# Tuning a Nanobody Against a Fatty-Acid-Binding-Type Protein, One Variant at a Time

The surface this binder covers is a patch where a short helical stretch meets neighbouring loops and the ends of a few strands. It is chemically mixed: leucines, valines and a tyrosine offer greasy surface, while lysines and acids sit close by. It belongs to a lipocalin/cytosolic fatty-acid binding domain-containing protein from Digenea, the flukes. The binder is a nanobody, a single antibody domain that reaches its target mainly through three loops, CDR1, CDR2 and CDR3.

The structures are modelled, and the reported binding changes are what a computational model predicts, not what anyone has observed. Whether any of these designs really binds is unknown.

Target sequence: MSGFVGKWKVAEQENLDLMFGCLSMSEEKKREILETAFIEYKLIGTQKIRISSNMYLSPDDVELTFGEEFEKQGVDGTVVKAVVEKISDAKIIYTQKHPVLKVVIESELRDGFIIMTIRCLGMKAIVKLQKLE

Starting nanobody: QVQLVESGGRLVQTGGSLRLSCAASGDIFGDFRMGWFRQAPGKEREFVAAISWDGGSTYYADSVAGRFTISRDNAKNTVALQMNSLKPEDTAIYYCAATESISSRRIRLYWGQGTQVTVSS

Computed backbone of the complex, before any changes:
Amino acid sequence: MSGFVGKWKVAEQENLDLMFGCLSMSEEKKREILETAFIEYKLIGTQKIRISSNMYLSPDDVELTFGEEFEKQGVDGTVVKAVVEKISDAKIIYTQKHPVLKVVIESELRDGFIIMTIRCLGMKAIVKLQKLE
Amino acid sequence: QVQLVESGGRLVQTGGSLRLSCAASGDIFGDFRMGWFRQAPGKEREFVAAISWDGGSTYYADSVAGRFTISRDNAKNTVALQMNSLKPEDTAIYYCAATESISSRRIRLYWGQGTQVTVSS
Repeated sequence: MSGFVGKWKVAEQENLDLMFGCLSMSEEKKREILETAFIEYKLIGTQKIRISSNMYLSPDDVELTFGEEFEKQGVDGTVVKAVVEKISDAKIIYTQKHPVLKVVIESELRDGFIIMTIRCLGMKAIVKLQKLE
Repeated sequence: QVQLVESGGRLVQTGGSLRLSCAASGDIFGDFRMGWFRQAPGKEREFVAAISWDGGSTYYADSVAGRFTISRDNAKNTVALQMNSLKPEDTAIYYCAATESISSRRIRLYWGQGTQVTVSS
């Protein structure tokens, strides 16, 4: 888990702009987010993680316990259940349990990068994150 | 408020063509995207195609790219999906959808009732 700690920016993406297009995002806004997208992880003991992000489908600034469901507002304003599961010290899975807009994000540490695989509405996007510090 | 009503779903043979239509009522102009999603029995709803408000941008799922074409007629507030080279895997309920940007982080999502497309082998 310590390998996740820090702030990360988007280095490469595949199909993330398609997902933004399907979410009614303007071309200018899509470009801005891709250029400024970040995610930050902080560990709190062994069972909790704080996730801070401006990425549209990610949790934004939440402290949560691995494996414990929490409520959040989905992108459409619907209150949904979500959970972050620790698969290993190098892999976590975030699931947003929206009845129609289910989001699954697998984040895995590889070679000093985080590889995020985002699934929503039958689409798949891959995001390679580069550490800022 | 926005209401979406789909039409045109029916039984067709493999290799055939079908055109779906979605009529919209209410105020859907502005930063709206319209599109089609589908749901096969026992599967989650999935993206098929979307078109921007001005018609300048179209998006397609890989599974339908090159076979399906989305178009929009703003004068009639309709969106259409032309489906060619149909396969049994295209069998699903097809839903018209519209998304409206509310803020930088929020959307409003509208769904139609769905129209059944069945592709026989």

Numbering simply runs along each chain as shown. At the start, the binder's R33 in CDR1 lies against target G21 and S24, and Y59 in CDR2 packs on target L18. CDR3 runs from near target S24 out to D60, V75 and L101. Framework residues such as F47 and W111 complete the contact. Each variant below is compared with the running best, and its edits come before its outcome, so there is room to guess.

## CDR3 against target D60, V75 and L101

The opening variant combines E to L at position 100, R to K at position 105 and L to Q at position 109. E100 only grazes target S24, R105 packs on target D60 and forms a salt bridge with it, and L109 packs on target L101. The variant comes out far behind in the prediction, and the running best stays as it is. The model gives no reliable placement for the new side chains. One likely contributor is Q109, whose polar amide is a poor match for a leucine, but the three edits are not separated.

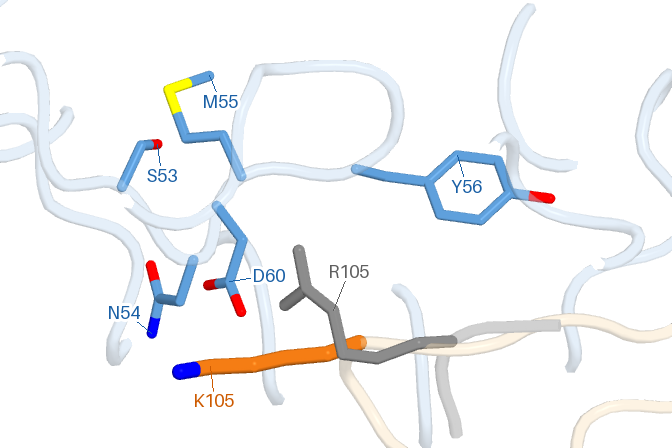
Close-up of R105K with target residues S53, N54, M55, Y56 and D60, showing the old side chain in gray, the new one in orange and the target's residues in blue. In every panel, a dashed line is a polar contact in that particular model; the text goes by what most predictions agree on, which may be fewer bonds.

Next come S to I at position 104 and I to V at position 107. S104 lightly brushes target Y56. I107 packs on target L23 and V75, and its backbone pairs with that of V75. This variant is less likely to bind, by the model, and is not kept. Its contacts cannot be read with confidence. Valine is smaller than isoleucine, so it may fill less of the space beside L23 and V75, though I104 could equally be at fault.

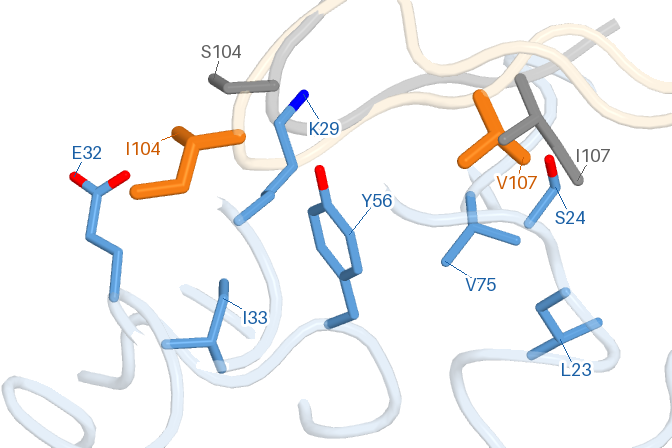
Close-up of I107V and S104I with target residues L23, S24, K29, E32, I33, Y56 and V75.

Another variant pairs R to L at position 105 with L to D at position 109. The first replaces the partner of target D60, the second the residue packed on target L101. The prediction is a large loss, so the running best is unchanged. No dependable new contacts emerge. Placing a charged aspartate against a greasy leucine is the plainest suspect, but R105L is not tested alone.

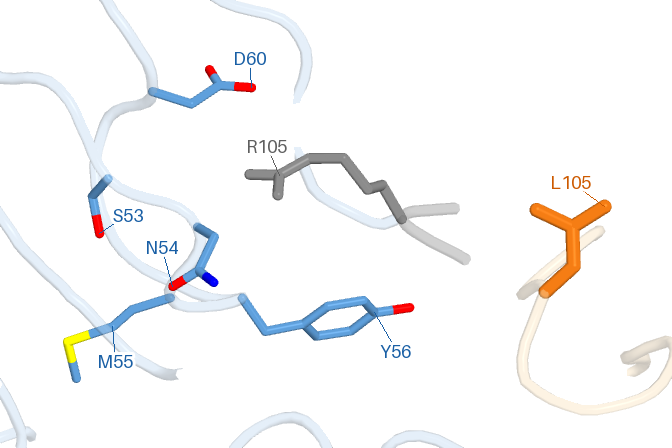
Close-up of R105L, laid onto the earlier design's pose, with target residues S53, N54, M55, Y56 and D60.

## Where CDR1 and CDR3 meet the helix

Three edits now come together: R to N at position 33, T to G at position 99 and I to Y at position 107. R33 packs on target G21 and S24, hydrogen-bonds to the backbone of G21 and M25, and forms a salt bridge with E27, with the like-charged K30 nearby. T99 grazes C22, L23 and S24 of the target, and I107 sits on L23 and V75. The variant is predicted to destabilize the complex strongly and is dropped. The model is unsure of the resulting interface. Tyrosine is bulkier and more polar than isoleucine, which may suit the L23 and V75 surface badly.

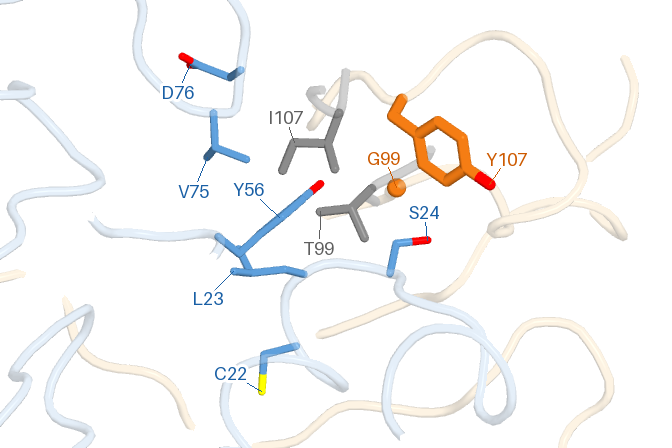
Close-up of I107Y and T99G, laid onto the earlier design's pose, with target residues C22, L23, S24, Y56, V75 and D76.

A gentler-looking pair is R to K at position 33 and S to A at position 104. The arginine has the contacts just described, and S104 only brushes target Y56. The two designs come out level in the prediction, and the running best is retained. K33 still packs on target G21 and S24 and hydrogen-bonds to the backbone of M25, but the E27 salt bridge is gone. That suggests the salt bridge contributes little to the predicted binding. A104 touches target M25, I33 and Y56 only lightly.

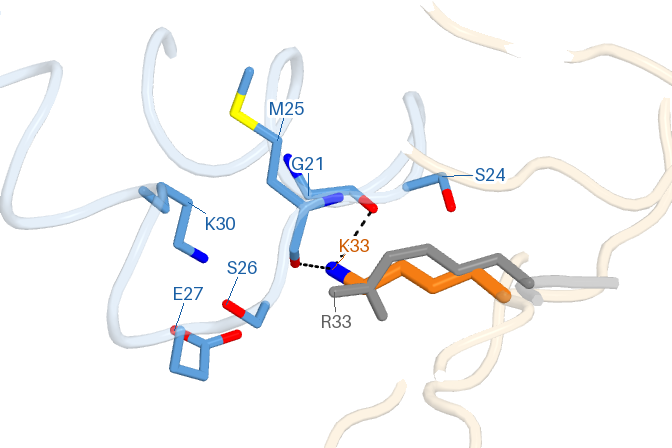
Close-up of R33K with target residues G21, S24, M25, S26, E27 and K30.

The next variant has R to S at position 33, T to L at position 99 and R to L at position 105. It alters the arginine over target G21 and S24, the threonine near C22, and the salt bridge to D60. A predicted loss follows, and none of the three is carried forward. With no trustworthy placement to inspect, the contacts do not explain which edit matters.

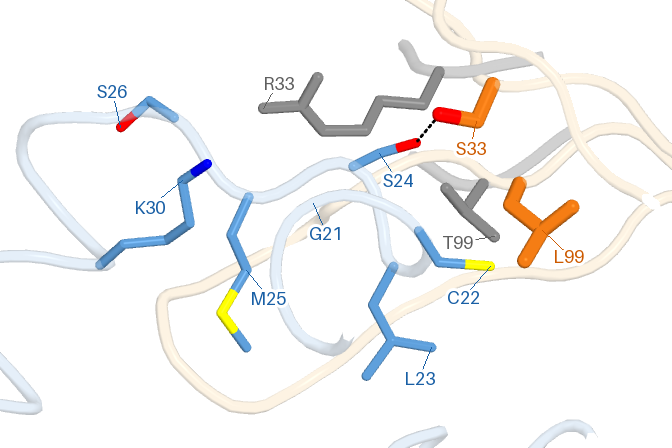
Close-up of R33S and T99L with target residues G21, C22, L23, S24, M25, S26 and K30.

Now D becomes R at position 31, T becomes N at position 99 and S becomes N at position 101. D31's backbone hydrogen-bonds to target S24, T99 lies lightly along C22, L23 and S24, and S101 just reaches S24. By the model, the variant is far less likely to bind, so the running best stands. Its new contacts are unresolved. D31R reverses a charge at the edge of the interface, which may hurt, but the other two edits are not ruled out.

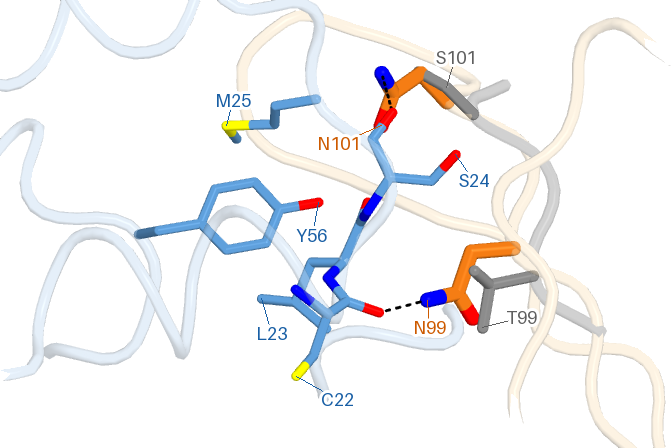
Close-up of T99N and S101N with target residues C22, L23, S24, M25 and Y56.

Another set places R at position 99 instead of T, P at position 105 instead of R, and K at position 106 instead of R. T99 has only light contacts, R105 holds target D60, and R106 packs on target Q73 and G77. The variant falls far behind in the prediction and is set aside. The model does not commit to an arrangement. Proline stiffens a loop's backbone as well as removing the charge, so P105 may disturb CDR3, but the effect is not isolated.

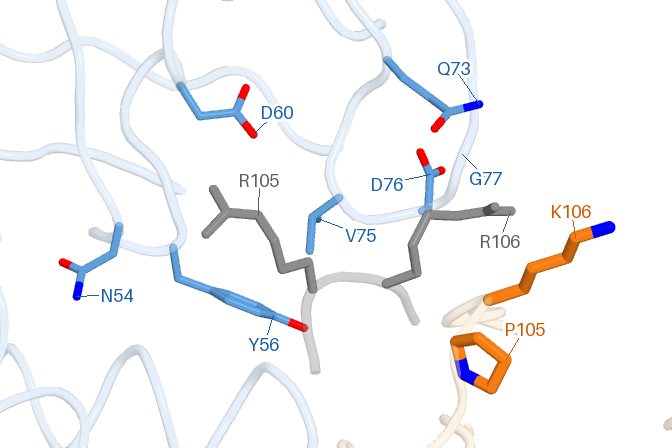
Close-up of R105P and R106K, laid onto the earlier design's pose, with target residues N54, Y56, D60, Q73, V75, D76 and G77.

R to D at position 33 is tried with R to V at position 105. Each removes a positive charge that faces a target acid, E27 in one case and D60 in the other. The predicted loss is again large, and neither edit is kept. No firm contacts are available for the new residues. An aspartate at position 33 would bring a negative charge towards negative E27, a plausible source of repulsion, though V105 may share the blame.

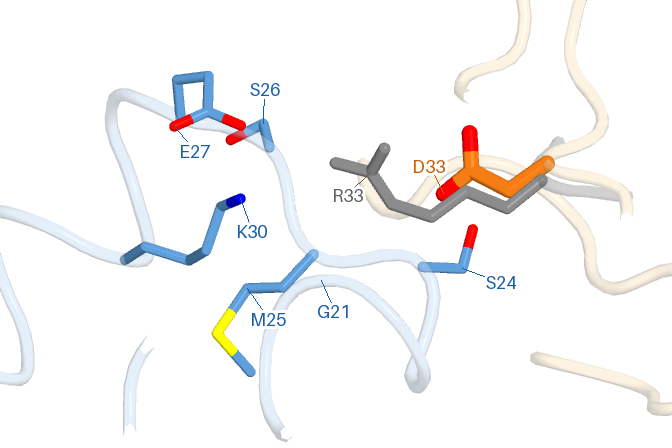
Close-up of R33D, laid onto the earlier design's pose, with target residues G21, S24, M25, S26, E27 and K30.

Two small edits follow: T to S at position 99, beside target C22, L23 and S24, and S to G at position 104, near target Y56. Predicted binding is essentially unchanged, and the running best remains. S99 still skims C22 and S24, while G104 skims K29 and Y56. Small residues replace small residues where contact is light, so a flat result is unsurprising.

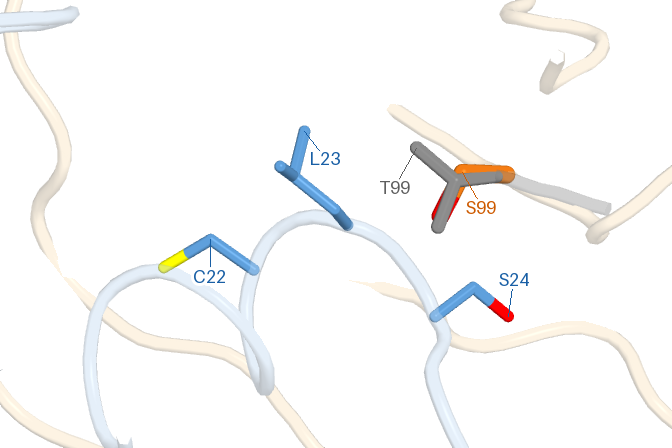
Close-up of T99S with target residues C22, L23 and S24.

## Along CDR3, from target C22 to L101

S to A at position 104 is combined with L to F at position 109. S104 touches target Y56 lightly, and L109 packs on target L101. This variant comes out ahead in the prediction and becomes the running best, so A104 and F109 are carried forward. F109 packs on both L23 and L101 of the target, and R106 gains packing on D76. The larger aromatic side chain probably helps by covering more greasy surface. A104 has only slight contacts, but it is not separated from F109 here.

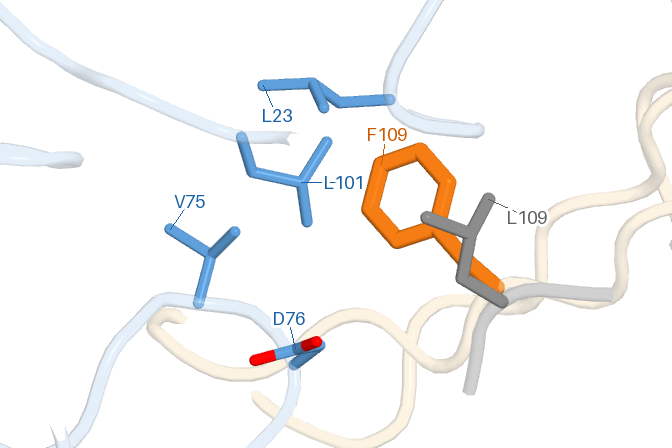
Close-up of L109F with target residues L23, V75, D76 and L101.

On this new background, S to G at position 101, A to W at position 104 and R to E at position 105 are tested. S101 and A104 have only light contacts. R105 now packs on target N54 and D60, keeps its salt bridge with D60, and hydrogen-bonds to the backbone of S53 and N54. The variant is predicted to destabilize the complex and is rejected. W104 does pack on target I33 and M55, but G101 has no lasting contact and E105 only brushes Y56. The likely cost is a negative charge where the target already has the acid D60.

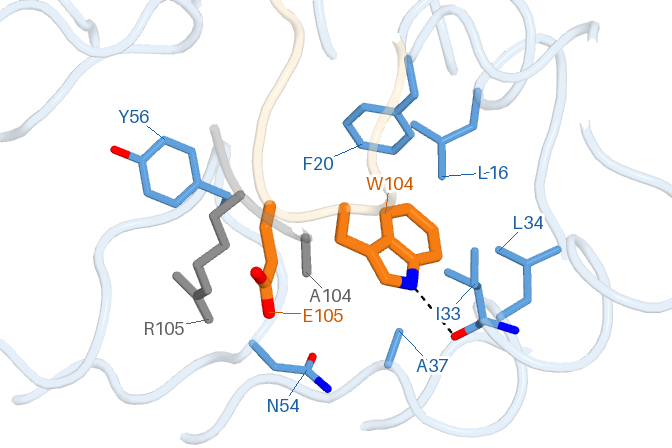
Close-up of R105E and A104W with target residues L16, F20, I33, L34, A37, N54 and Y56.

The next edits are T to G at position 99, S to P at position 101 and F to L at position 109. In the running best, T99's side chain hydrogen-bonds to the backbone of target C22 and its backbone to S24. S101 has light contacts, and F109 packs on target L23 and L101. The model predicts a loss, so all three are discarded. G99 and P101 only graze S24, and L109 keeps L101 but not L23. Y59 gains a hydrogen bond to K30, while I107 no longer packs on Y56. The smaller L109 may account for part of the loss.

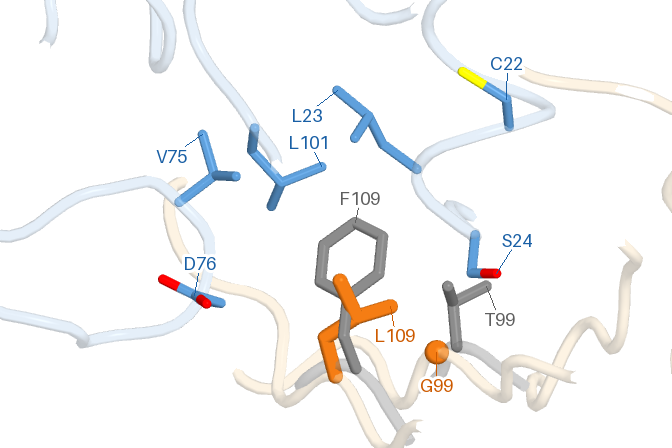
Close-up of F109L and T99G with target residues C22, L23, S24, V75, D76 and L101.

## CDR1 and the base of CDR3 beside target C22 and S24

Here F becomes S at position 32, R becomes S at position 33 and T becomes F at position 99. F32 brushes target S24, R33 packs on G21 and S24 and bonds to the backbone of M25, and T99 bonds to both C22 and S24. The outcome is a predicted loss, and the running best is kept. S33 concentrates its contacts on S24, while F99 retains only the backbone bond to S24. Phenylalanine's side chain cannot form the hydrogen bond T99 made to C22, which may matter. The framework also shifts: F37 moves its packing from target L121 to V100, and F47 packs on L121 but loses its backbone pairing there.

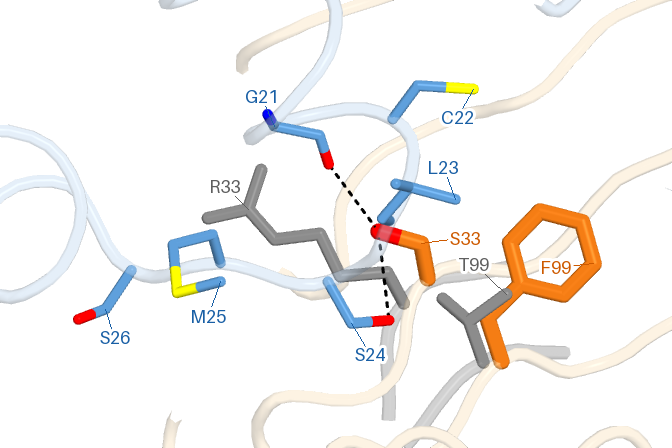
Close-up of R33S and T99F with target residues G21, C22, L23, S24, M25 and S26.

R to T at position 33, R to I at position 106 and I to M at position 107 form the next set. R33 has the contacts just given. R106 hydrogen-bonds to target Q73 and packs on D76 and G77, and I107 packs on L23 and Y56 while pairing with the backbone of V75. The prediction shows no real difference, and the edits are not adopted. T33 packs on S24 and bonds to it through its backbone, I106 still packs on Q73 and G77, and M107 keeps all of I107's contacts. Methionine is greasy like isoleucine, which fits that tolerance.

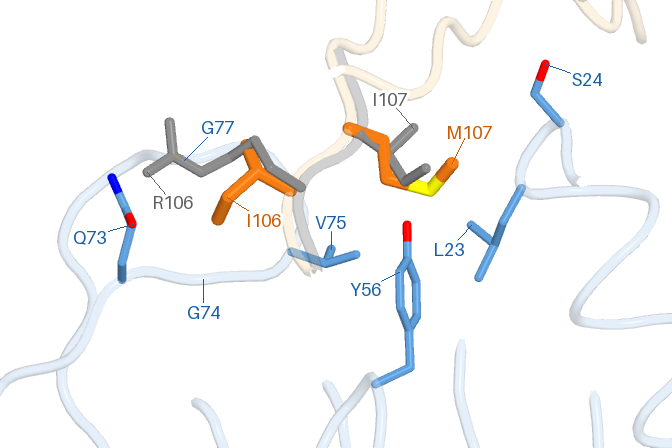
Close-up of I107M and R106I with target residues L23, S24, Y56, Q73, G74, V75 and G77.

Another trio changes R to L at position 33, T to Y at position 99 and S to N at position 101. It replaces the arginine over target G21 and S24, the threonine bonded to C22 and S24, and the lightly placed serine near L23, S24 and K29. The variant is far more likely to bind, by the model, and all three edits enter the running best. L33 packs on C22 and S24. Y99 packs on L23 while its side chain bonds to the backbone of C22. N101 packs on S24, bonds to it through its backbone, and reaches Y56 with a hydrogen bond. Tyrosine combines a broad ring with a polar hydroxyl, so it may do both jobs at position 99. The share due to each edit is unknown, and the gain comes despite losing E44's salt bridge with target K102.

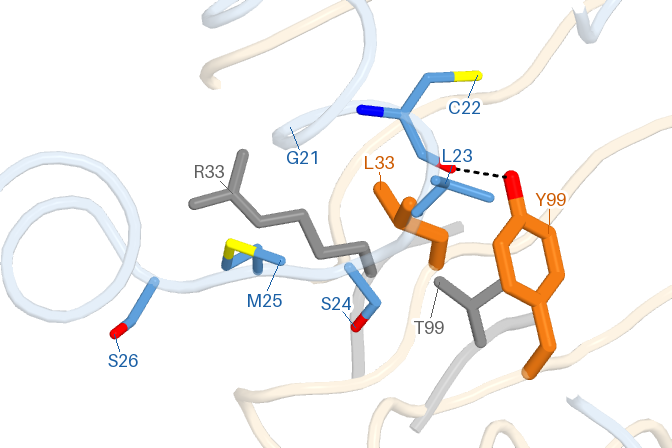
Close-up of R33L and T99Y with target residues G21, C22, L23, S24, M25 and S26.

## From target M25 and Y56 across to CDR2

N to L at position 101, A to G at position 104 and R to M at position 105 now come together. N101 has the S24 and Y56 contacts just described, and A104 grazes Y56. R105 packs on and salt-bridges D60, and hydrogen-bonds to the backbone of S53, M55, Y56 and S58. The result is a predicted gain, and these edits become part of the running best. The binder's L101 keeps its backbone bond to target S24 and packs on S24 and M25. M105 packs on K29 and Y56 and bonds to Y56 through its backbone, while G104 makes no steady contact. Greasy side chains at 101 and 105 seem to suit M25 and Y56, enough to offset the lost polar bonds, though their effects are not separated.

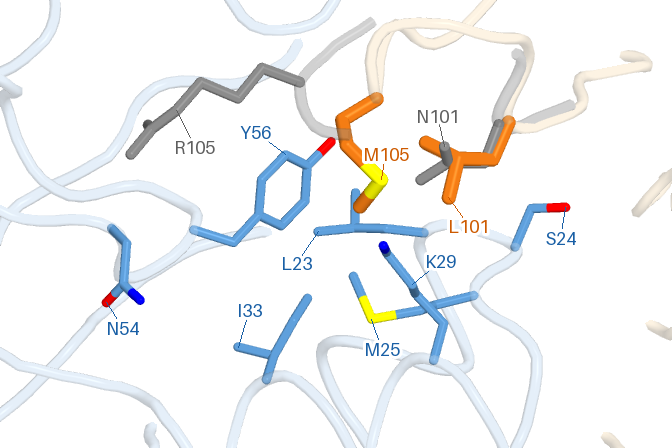
Close-up of R105M and N101L with target residues L23, S24, M25, K29, I33, N54 and Y56.

The next variant has Y to T at position 59, Y to R at position 99 and F to Y at position 109. Y59 packs on target L18, G21 and C22 and hydrogen-bonds to the backbone of G21. Y99 bonds to the backbone of C22, and F109 packs on L101. The variant comes out far behind in the prediction, leaving the running best intact. Its interface is not modelled with confidence. Threonine is much smaller than tyrosine and would cover less of L18, G21 and C22, but R99 and Y109 may also contribute.

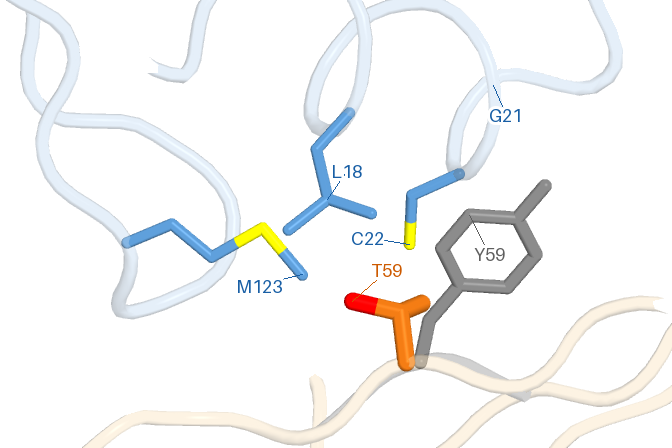
Close-up of Y59T, laid onto the earlier design's pose, with target residues L18, G21, C22 and M123.

The overall best is therefore the design with L33, Y99, L101, G104, M105 and F109, predicted to bind far better than the start.

Final nanobody: QVQLVESGGRLVQTGGSLRLSCAASGDIFGDFLMGWFRQAPGKEREFVAAISWDGGSTYYADSVAGRFTISRDNAKNTVALQMNSLKPEDTAIYYCAAYELISGMRIRFYWGQGTQVTVSS

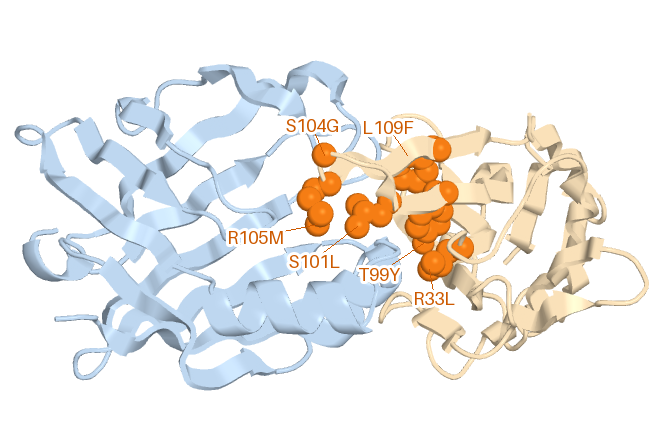
The whole final complex, with the target in pale blue, the binder in pale orange and the side chains that differ from the start as orange spheres.

## What this target wants from a binder

The predictions favor a mostly greasy, aromatic-rich surface, with a few well-placed hydrogen bonds. At position 109, a large apolar side chain facing target L101 looks best. Phenylalanine appears in the gain, while glutamine, aspartate and tyrosine appear only in large losses, always alongside other edits. At position 107, isoleucine is a sound choice beside L23 and V75, and methionine seems tolerated. Valine and tyrosine are riskier.

Around C22 and S24, the best combination puts leucine at 33 and tyrosine at 99. Lysine and threonine at 33 appear in neutral variants, so arginine is not essential there, while aspartate near E27 is best avoided. At 99, a ring with a hydroxyl looks more promising than phenylalanine, glycine or arginine, although none was tested alone.

Positions 101 and 105 favor leucine and methionine against M25, K29 and Y56, in the setting of the final design. This is not a licence for any greasy residue at 105: leucine and valine there accompanied losses on the earlier background. Glutamate near D60 and proline in this loop are poor bets. Position 104 can stay small, since serine, alanine and glycine all fit designs that hold up.

Finally, Y59 is worth keeping for its broad contact with L18, G21 and C22. The framework residues F37, F47 and W111 support the same greasy surface, but were never varied, so their importance is inferred from contacts alone.